# An antibody Fv against a bacterial sulfur carrier

An asparagine on a target loop, met by both side-chain and backbone hydrogen bonds, was the landmark of this site on the bacterial molybdopterin synthase sulfur carrier subunit. The binder was an antibody Fv. Every structure and every change in binding described here came from a prediction model rather than a laboratory measurement.

Target: MIVKLLVFGIFTDIFGANQVDFELPTPINVGQLKAFIAKKFPQTEALNFAIAVDETYADDDLIINENQIIALIPPVSGG

Starting Fv: VH: QVQLQQSGSEMARPGASVKLPCKASGDSFTDVPFHWVKQRHGHGPEWIGNILPGSGYTNYAEKFKNKVTLTVDRSSRTVYMHLSRLTSEDSAVYYCTRMIGTEGKDYWGQGTSLTVSS VL: DILMTQTPLSLPVSLGDQASISCRSSQNLLDEEGNNDLEWYLQRPGQSPKLLIYKASNRVSGVPDRFSGSGSGTDFTLKISRVEAEDLGIYYCFQTLSIPLTFGGGTKLEIK

A model of the two together, with the target as the first chain:
């Protein structure tokens, strides 16, 4: 399954761009995506980043579908 | 101080394969990707792809997907670009680079000049 | 893929002249954070490229203030207010919005 990742702040340095087409296993929910990203990009493990799906913040249980736009939103200071 | 060390010149025959190293020293090896850039004589640079050294995750420009494989050896802090089935069109300078766009910082190797000739 | 088009291809100048280099992208480079993901590089003969401007208008530390970047969306300009000998070479614009990352075709700044 292919999704578009939008990345922000420090993640743009990690991914090397602001938008990336990203291949995911299927089926996958938001919580599993966070774990997948932490495993694939170990430097993100200490970050408590949020996920938005199609411009809406998503709970961990939300199922991700093909061609959706997924945003990786880094934590604010103090978080 | 980040430094990227590349080999200076490489020679190969058509049909062969070559493995170009990029060794990093200085800052953390795993923080940002290594990018590879091709520049033929008299032409502008072309982005080939990148690799995240911590995970080995790669991205490739479509025209290079069947030509290039990027790998990493974390113990030697070295990224490799593997080029296969070489032709004269692969003769170019190949740069490795690291970019930190949020800070406006870039680090470039001096480039490897690859010559493919029969 | 985002196509990056530079004009002119060659820009002959006298030292002390103002120079202006244009870059147009096939897609809007404004990201969701409000930044234009456009960079300018200078490549002097025999050297690797050197970053001058990031996010369309921010000078890299140590780059002289005679360099300025401007523009938004799809149209960008690099200006050099007083060209010096060290400024000669080939200038490239470069987009970092989306993979694959892409360079413009270059503008050669040379003595007329």

Numbering is sequential along each chain and follows no antibody scheme. The light chain began against the asparagine, target N18, and nearby F8 and Q19, while the heavy chain covered target D13, I14, F22 and F41. Each variant was made from the current lead and compared with it.

## Around target N18 and F41

The first variant combined light E33->N and light L97->S. The glutamate had rested on target F8 and hydrogen-bonded to the G9 backbone, while the leucine lay against target Q19 and made backbone hydrogen bonds with N18 and Q19. The pair was predicted to weaken binding. The model could not place the Fv reliably, so new contacts were unknown, though either shorter side chain may have lost its reach.

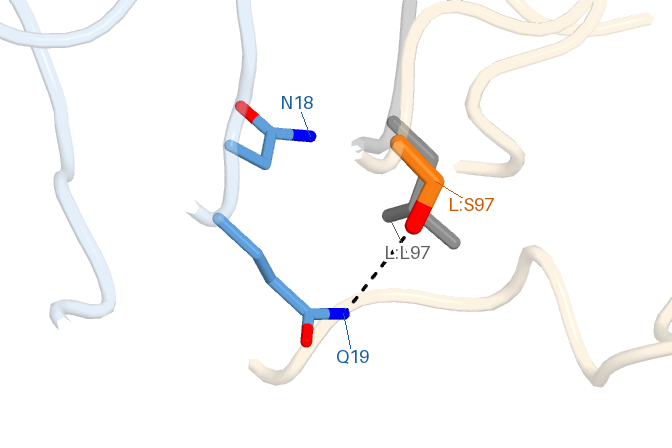
Light L97->S beside target N18 and Q19, with the old side chain gray, the new one orange and target residues blue. Here and below, any dashes link polar atoms that lie close in one sampled model; the text follows the consensus of the predictions, so the two can differ.

Next came heavy L52->D and heavy G101->K. The leucine had touched target I14 and F41, and the glycine had offered a backbone hydrogen bond to target D13. The calculation strongly favored this variant, which became the current lead. Heavy D52 stayed against F41 and hydrogen-bonded to target Q43. Heavy K101 kept the backbone bond, stretched along target T12, G16 and A17, and hydrogen-bonded to N18. Both found new polar partners, so either could have supplied the gain.

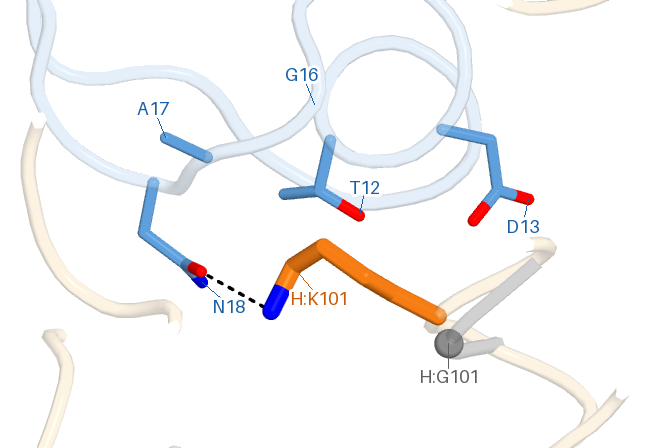
Heavy G101->K with target T12, D13, G16, A17 and N18.

Heavy D52->S then replaced that aspartate beside target F41 and Q43, while light I99->K replaced an isoleucine resting on target A17. Binding was predicted to weaken. The serine still met F41 but lost the Q43 bond, and the lysine lay against target V20 instead of A17. A charge in that nonpolar neighborhood was one plausible cost.

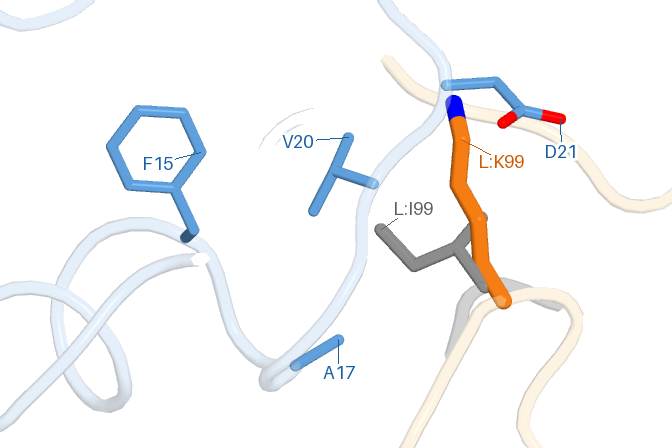
Light I99->K with target F15, A17, V20 and D21.

In CDR-L1, light D31->A removed a hydrogen bond to target N18, and light E32->K reversed a charge beside target F8. The calculation strongly disfavored the combination. The alanine only grazed N18, while the lysine kept F8 and formed a salt bridge with target E55. An attractive new ion pair was evidently not enough, perhaps because the loop fitted less well around N18.

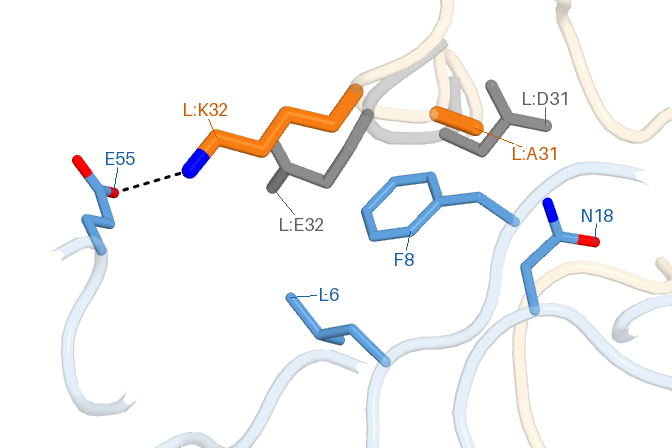
Light E32->K and light D31->A with target L6, F8, N18 and E55.

## Along target D13 to Q19 and toward K40

Heavy P33->F was paired with heavy K101->M. The proline had lightly brushed target D13 through G16, and the lysine had run from target T12 to N18. This variant was predicted to weaken binding greatly, and no dependable complex emerged. A large ring may have crowded the proline's space, although methionine also lacked the amine that could bond to N18.

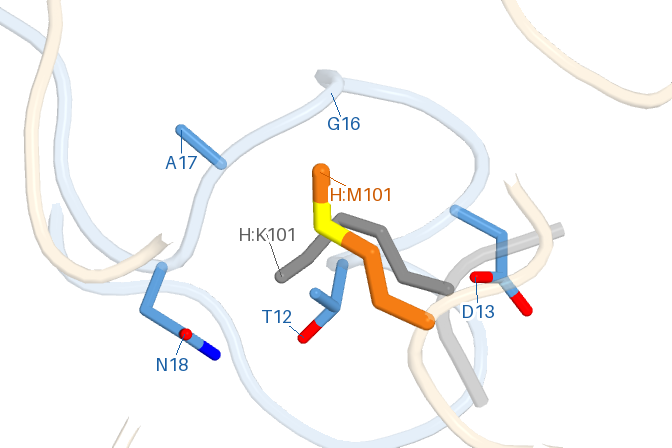
Heavy K101->M with target T12, D13, G16, A17 and N18.

Heavy Y57->R and light L97->D put charges in place of a tyrosine against target F22, K40 and F41 and a leucine against target N18 and Q19. They were heavily disfavored by the calculation, which left the Fv's position uncertain. Arginine could have been repelled by K40, and aspartate offered less nonpolar surface than leucine.

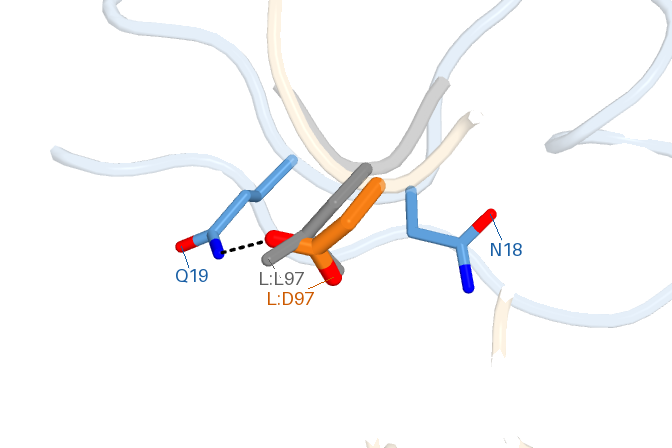
Light L97->D beside target N18 and Q19.

The following variant carried heavy I100->R, at the fringe of target D13, and light D37->E, at a residue hydrogen-bonded to target N18. It was predicted to strengthen binding and became the current lead. The arginine remained peripheral, whereas the glutamate kept the hydrogen bond and also lay against N18. Its extra methylene may have improved the fit, or the arginine may have complemented D13 from a distance. The gain came despite heavy D52 losing its Q43 bond and heavy E103 approaching the like-charged D13.

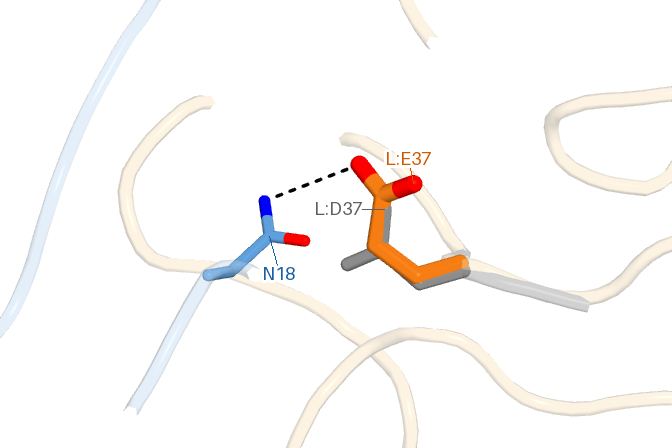
Light D37->E beside target N18.

## The heavy loops and the patch at target V20

Heavy Y57->Q, heavy T102->R and light S98->H were tested together. The tyrosine had covered target F22, K40 and F41, the threonine had held target D13 through backbone and side chain, and the serine had touched target Q19. The calculation disfavored the set. Heavy R102 formed a salt bridge with D13 and reached target G9 and I10, and light H98 stayed on Q19. Heavy Q57 hydrogen-bonded to K40 but left both phenylalanines, a loss that may have outweighed the new bonds.

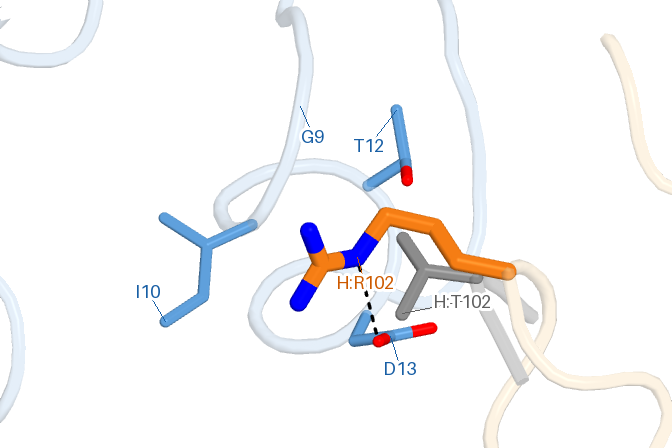
Heavy T102->R with target G9, I10, T12 and D13.

Heavy Y57->T changed the same tyrosine, this time with heavy N59->Q at a residue just within reach of target V20. Predicted binding was essentially unchanged, and the current lead stayed. The threonine lost target F22 but kept K40 and F41 and hydrogen-bonded to the K40 backbone. The glutamine skimmed target F15, V20 and F41. A ring was therefore dispensable in this setting, possibly because F41 remained covered.

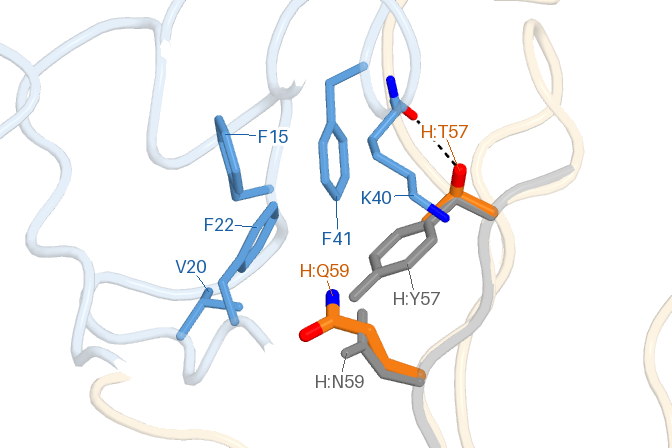
Heavy Y57->T and heavy N59->Q with target F15, V20, F22, K40 and F41.

Light D31->S, light V60->A and light I99->L came next. The aspartate had hydrogen-bonded to target N18, the valine had no persistent target contact, and the isoleucine had touched target A17. The calculation favored the trio, and all three were carried forward. Light S31 nestled against N18 without the hydrogen bond, so that bond was not required. Light L99 spanned A17 and V20, while light A60 stayed clear of the target. Heavy P33 settled on target I14, and heavy D52 regained its Q43 bond. Better nonpolar fit may have helped, though no substitution was isolated.

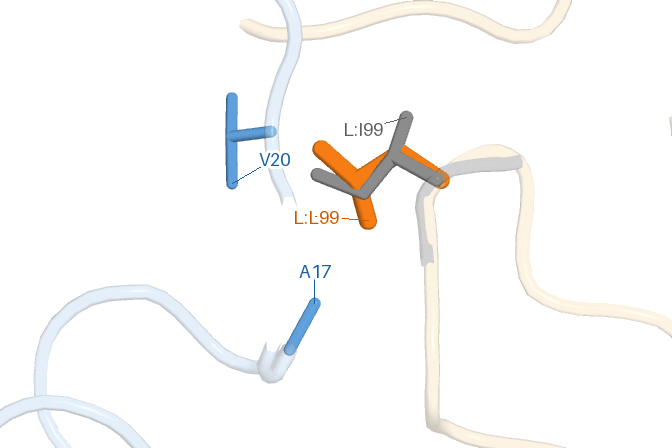
Light I99->L with target A17 and V20.

## From target I14 to N18

Heavy T30->K, heavy P33->T and light L101->K altered, respectively, a residue whose backbone bonded to target Q43, the proline on target I14, and a leucine at the edge of target G16 and A17. Together they were predicted to weaken binding sharply. Heavy K30 lost the Q43 bond, heavy T33 traded I14 for a backbone bond with target D13, and light K101 bonded to the G16 backbone. Heavy V32 also left D13, and heavy S55 left target K40, suggesting that the heavy loops had shifted unfavorably.

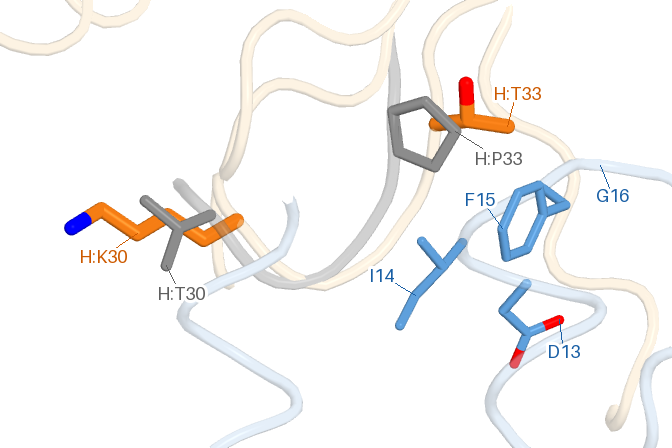
Heavy P33->T and heavy T30->K with target D13, I14, F15 and G16.

Heavy P33->Y, heavy D52->H and light L99->F placed aromatic rings where the old residues had met target I14, F41 and Q43, and A17 and V20. The calculation disfavored them by a wide margin and gave no trustworthy arrangement of the complex. Crowding was a reasonable guess, but it could not be traced to one position.

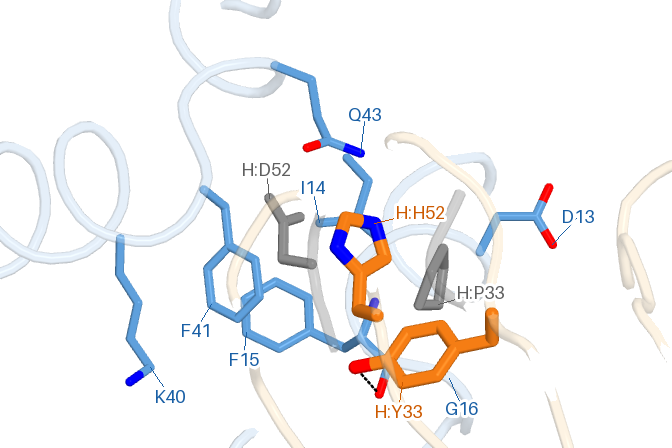
Heavy P33->Y and heavy D52->H with target D13 through G16, K40, F41 and Q43.

Heavy M99->A trimmed a methionine marginally in contact with target D13, and light E37->T shortened the glutamate bonded to target N18. This pair was predicted to weaken binding. The alanine remained marginal, and the threonine touched N18 without hydrogen-bonding to it. Heavy K101 also withdrew from target T12 and G16. Both aspartate and glutamate had made the bond from light position 37, suggesting that a carboxylate suited it.

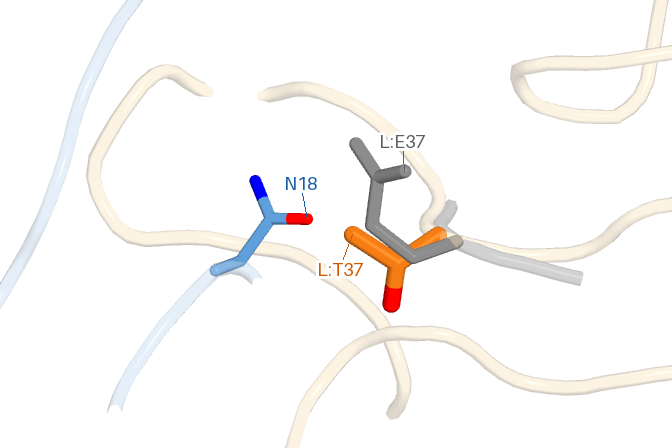
Light E37->T beside target N18.

## The flanks at target K40 and F8

Heavy Y57->R again replaced the tyrosine on target F22, K40 and F41, now alongside heavy R100->N at the margin of target D13. A large weakening of binding was predicted, with no credible placement of the Fv. Arginine at heavy position 57 had now given this result with different partners, supporting the inference that a long cation was poorly suited beside K40.

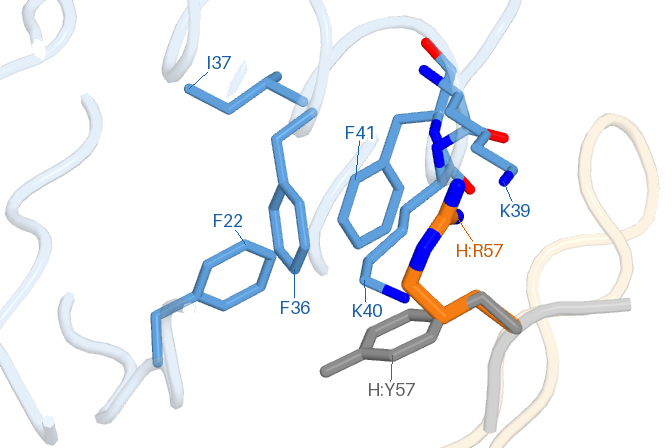
Heavy Y57->R, with the variant laid onto the earlier design's pose, among target F22, F36, I37, K39, K40 and F41.

Heavy G54->S changed a glycine that grazed target P42, while light E33->L changed the glutamate touching target F8 and bonded to the G9 backbone. The variant was strongly disfavored by the calculation. The serine met P42 and hydrogen-bonded to target Q43. The leucine kept F8 but lost the G9 bond, and light S31 slipped off target N18. The light loop may have lost an anchor, or the heavy loop may have needed glycine's flexibility.

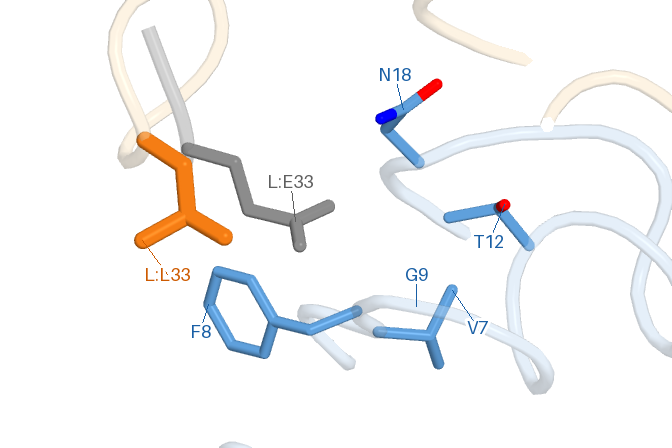
Light E33->L with target V7, F8, G9, T12 and N18.

## Either side of target G16

Heavy P33->S and light S31->H replaced the proline on target I14 and the serine on target N18. The calculation disfavored the pair. The histidine kept N18 and bonded to the target V7 backbone. Heavy S33 bonded to the target D13 backbone but left I14, while heavy V32 and S55 lost contacts, much as with threonine. Proline may have served by holding its loop in shape.

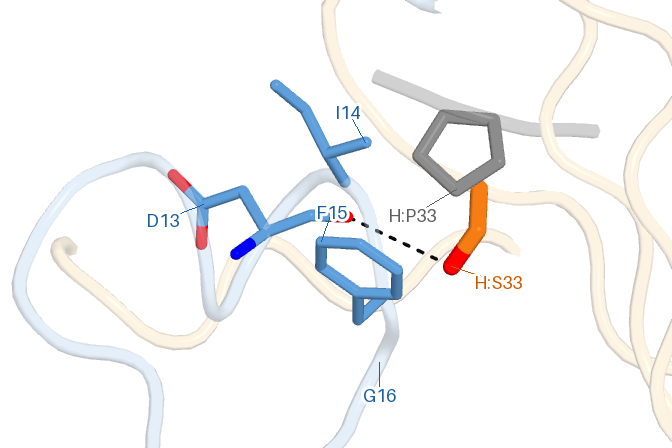
Heavy P33->S with target D13, I14, F15 and G16.

Heavy K101->G and light L99->I restored starting residues, removing the lysine spanning target T12 to N18 and the leucine on target A17 and V20. Predicted binding hardly moved, and the current lead was kept. The glycine made no lasting contact, but the isoleucine touched target F15, A17 and V20 and made a backbone bond with Q19. Either this compensated, or the lysine had mattered less than its contacts suggested, leaving heavy D52 as a possible source of the early gain.

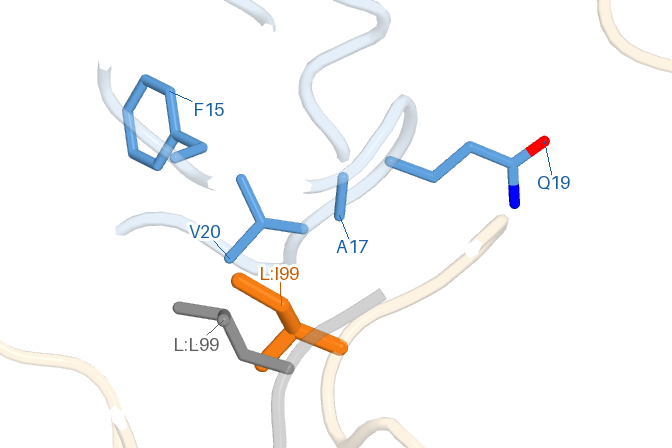
Light L99->I with target F15, A17, Q19 and V20.

## The whole interface

The best design carried heavy L52->D, I100->R and G101->K with light D31->S, D37->E, V60->A and I99->L. It was predicted to bind far more strongly than the starting Fv, and its interface was modelled with confidence.

Final Fv: VH: QVQLQQSGSEMARPGASVKLPCKASGDSFTDVPFHWVKQRHGHGPEWIGNIDPGSGYTNYAEKFKNKVTLTVDRSSRTVYMHLSRLTSEDSAVYYCTRMRKTEGKDYWGQGTSLTVSS VL: DILMTQTPLSLPVSLGDQASISCRSSQNLLSEEGNNELEWYLQRPGQSPKLLIYKASNRASGVPDRFSGSGSGTDFTLKISRVEAEDLGIYYCFQTLSLPLTFGGGTKLEIK

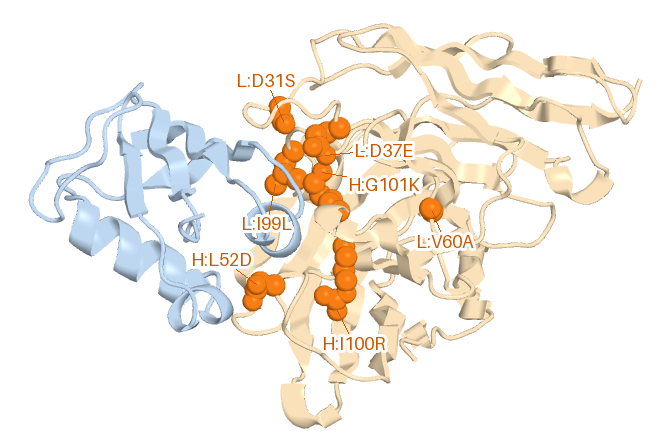
The final complex, with the target pale blue, the binder pale orange and side chains that differ from the start as orange spheres.

Because substitutions always came in groups, the preferences at each position remain inferences. Around target N18, the predictions favored a carboxylate at light 37, a small serine at light 31 and leucine at light 97, whose backbone paired with N18 and Q19. They favored keeping light E32 and E33 against target F8, with E33 bonded to the G9 backbone. Target A17 and V20 suited leucine or isoleucine at light 99.

On the heavy chain, the predictions favored proline at 33 against target I14, threonine at 102 on D13, and aspartate at 52 beside F41 and Q43. Tyrosine or threonine at 57 covered F41 and K40, and lysine at 101 fitted but appeared replaceable.

The calculation argued against replacing heavy P33, putting arginine at heavy 57, shortening light E33 or L97, and placing a charge or ring at light 99. New salt bridges and hydrogen bonds often appeared in disfavored variants, so the predictions gave little reason to add them at the expense of an existing fit.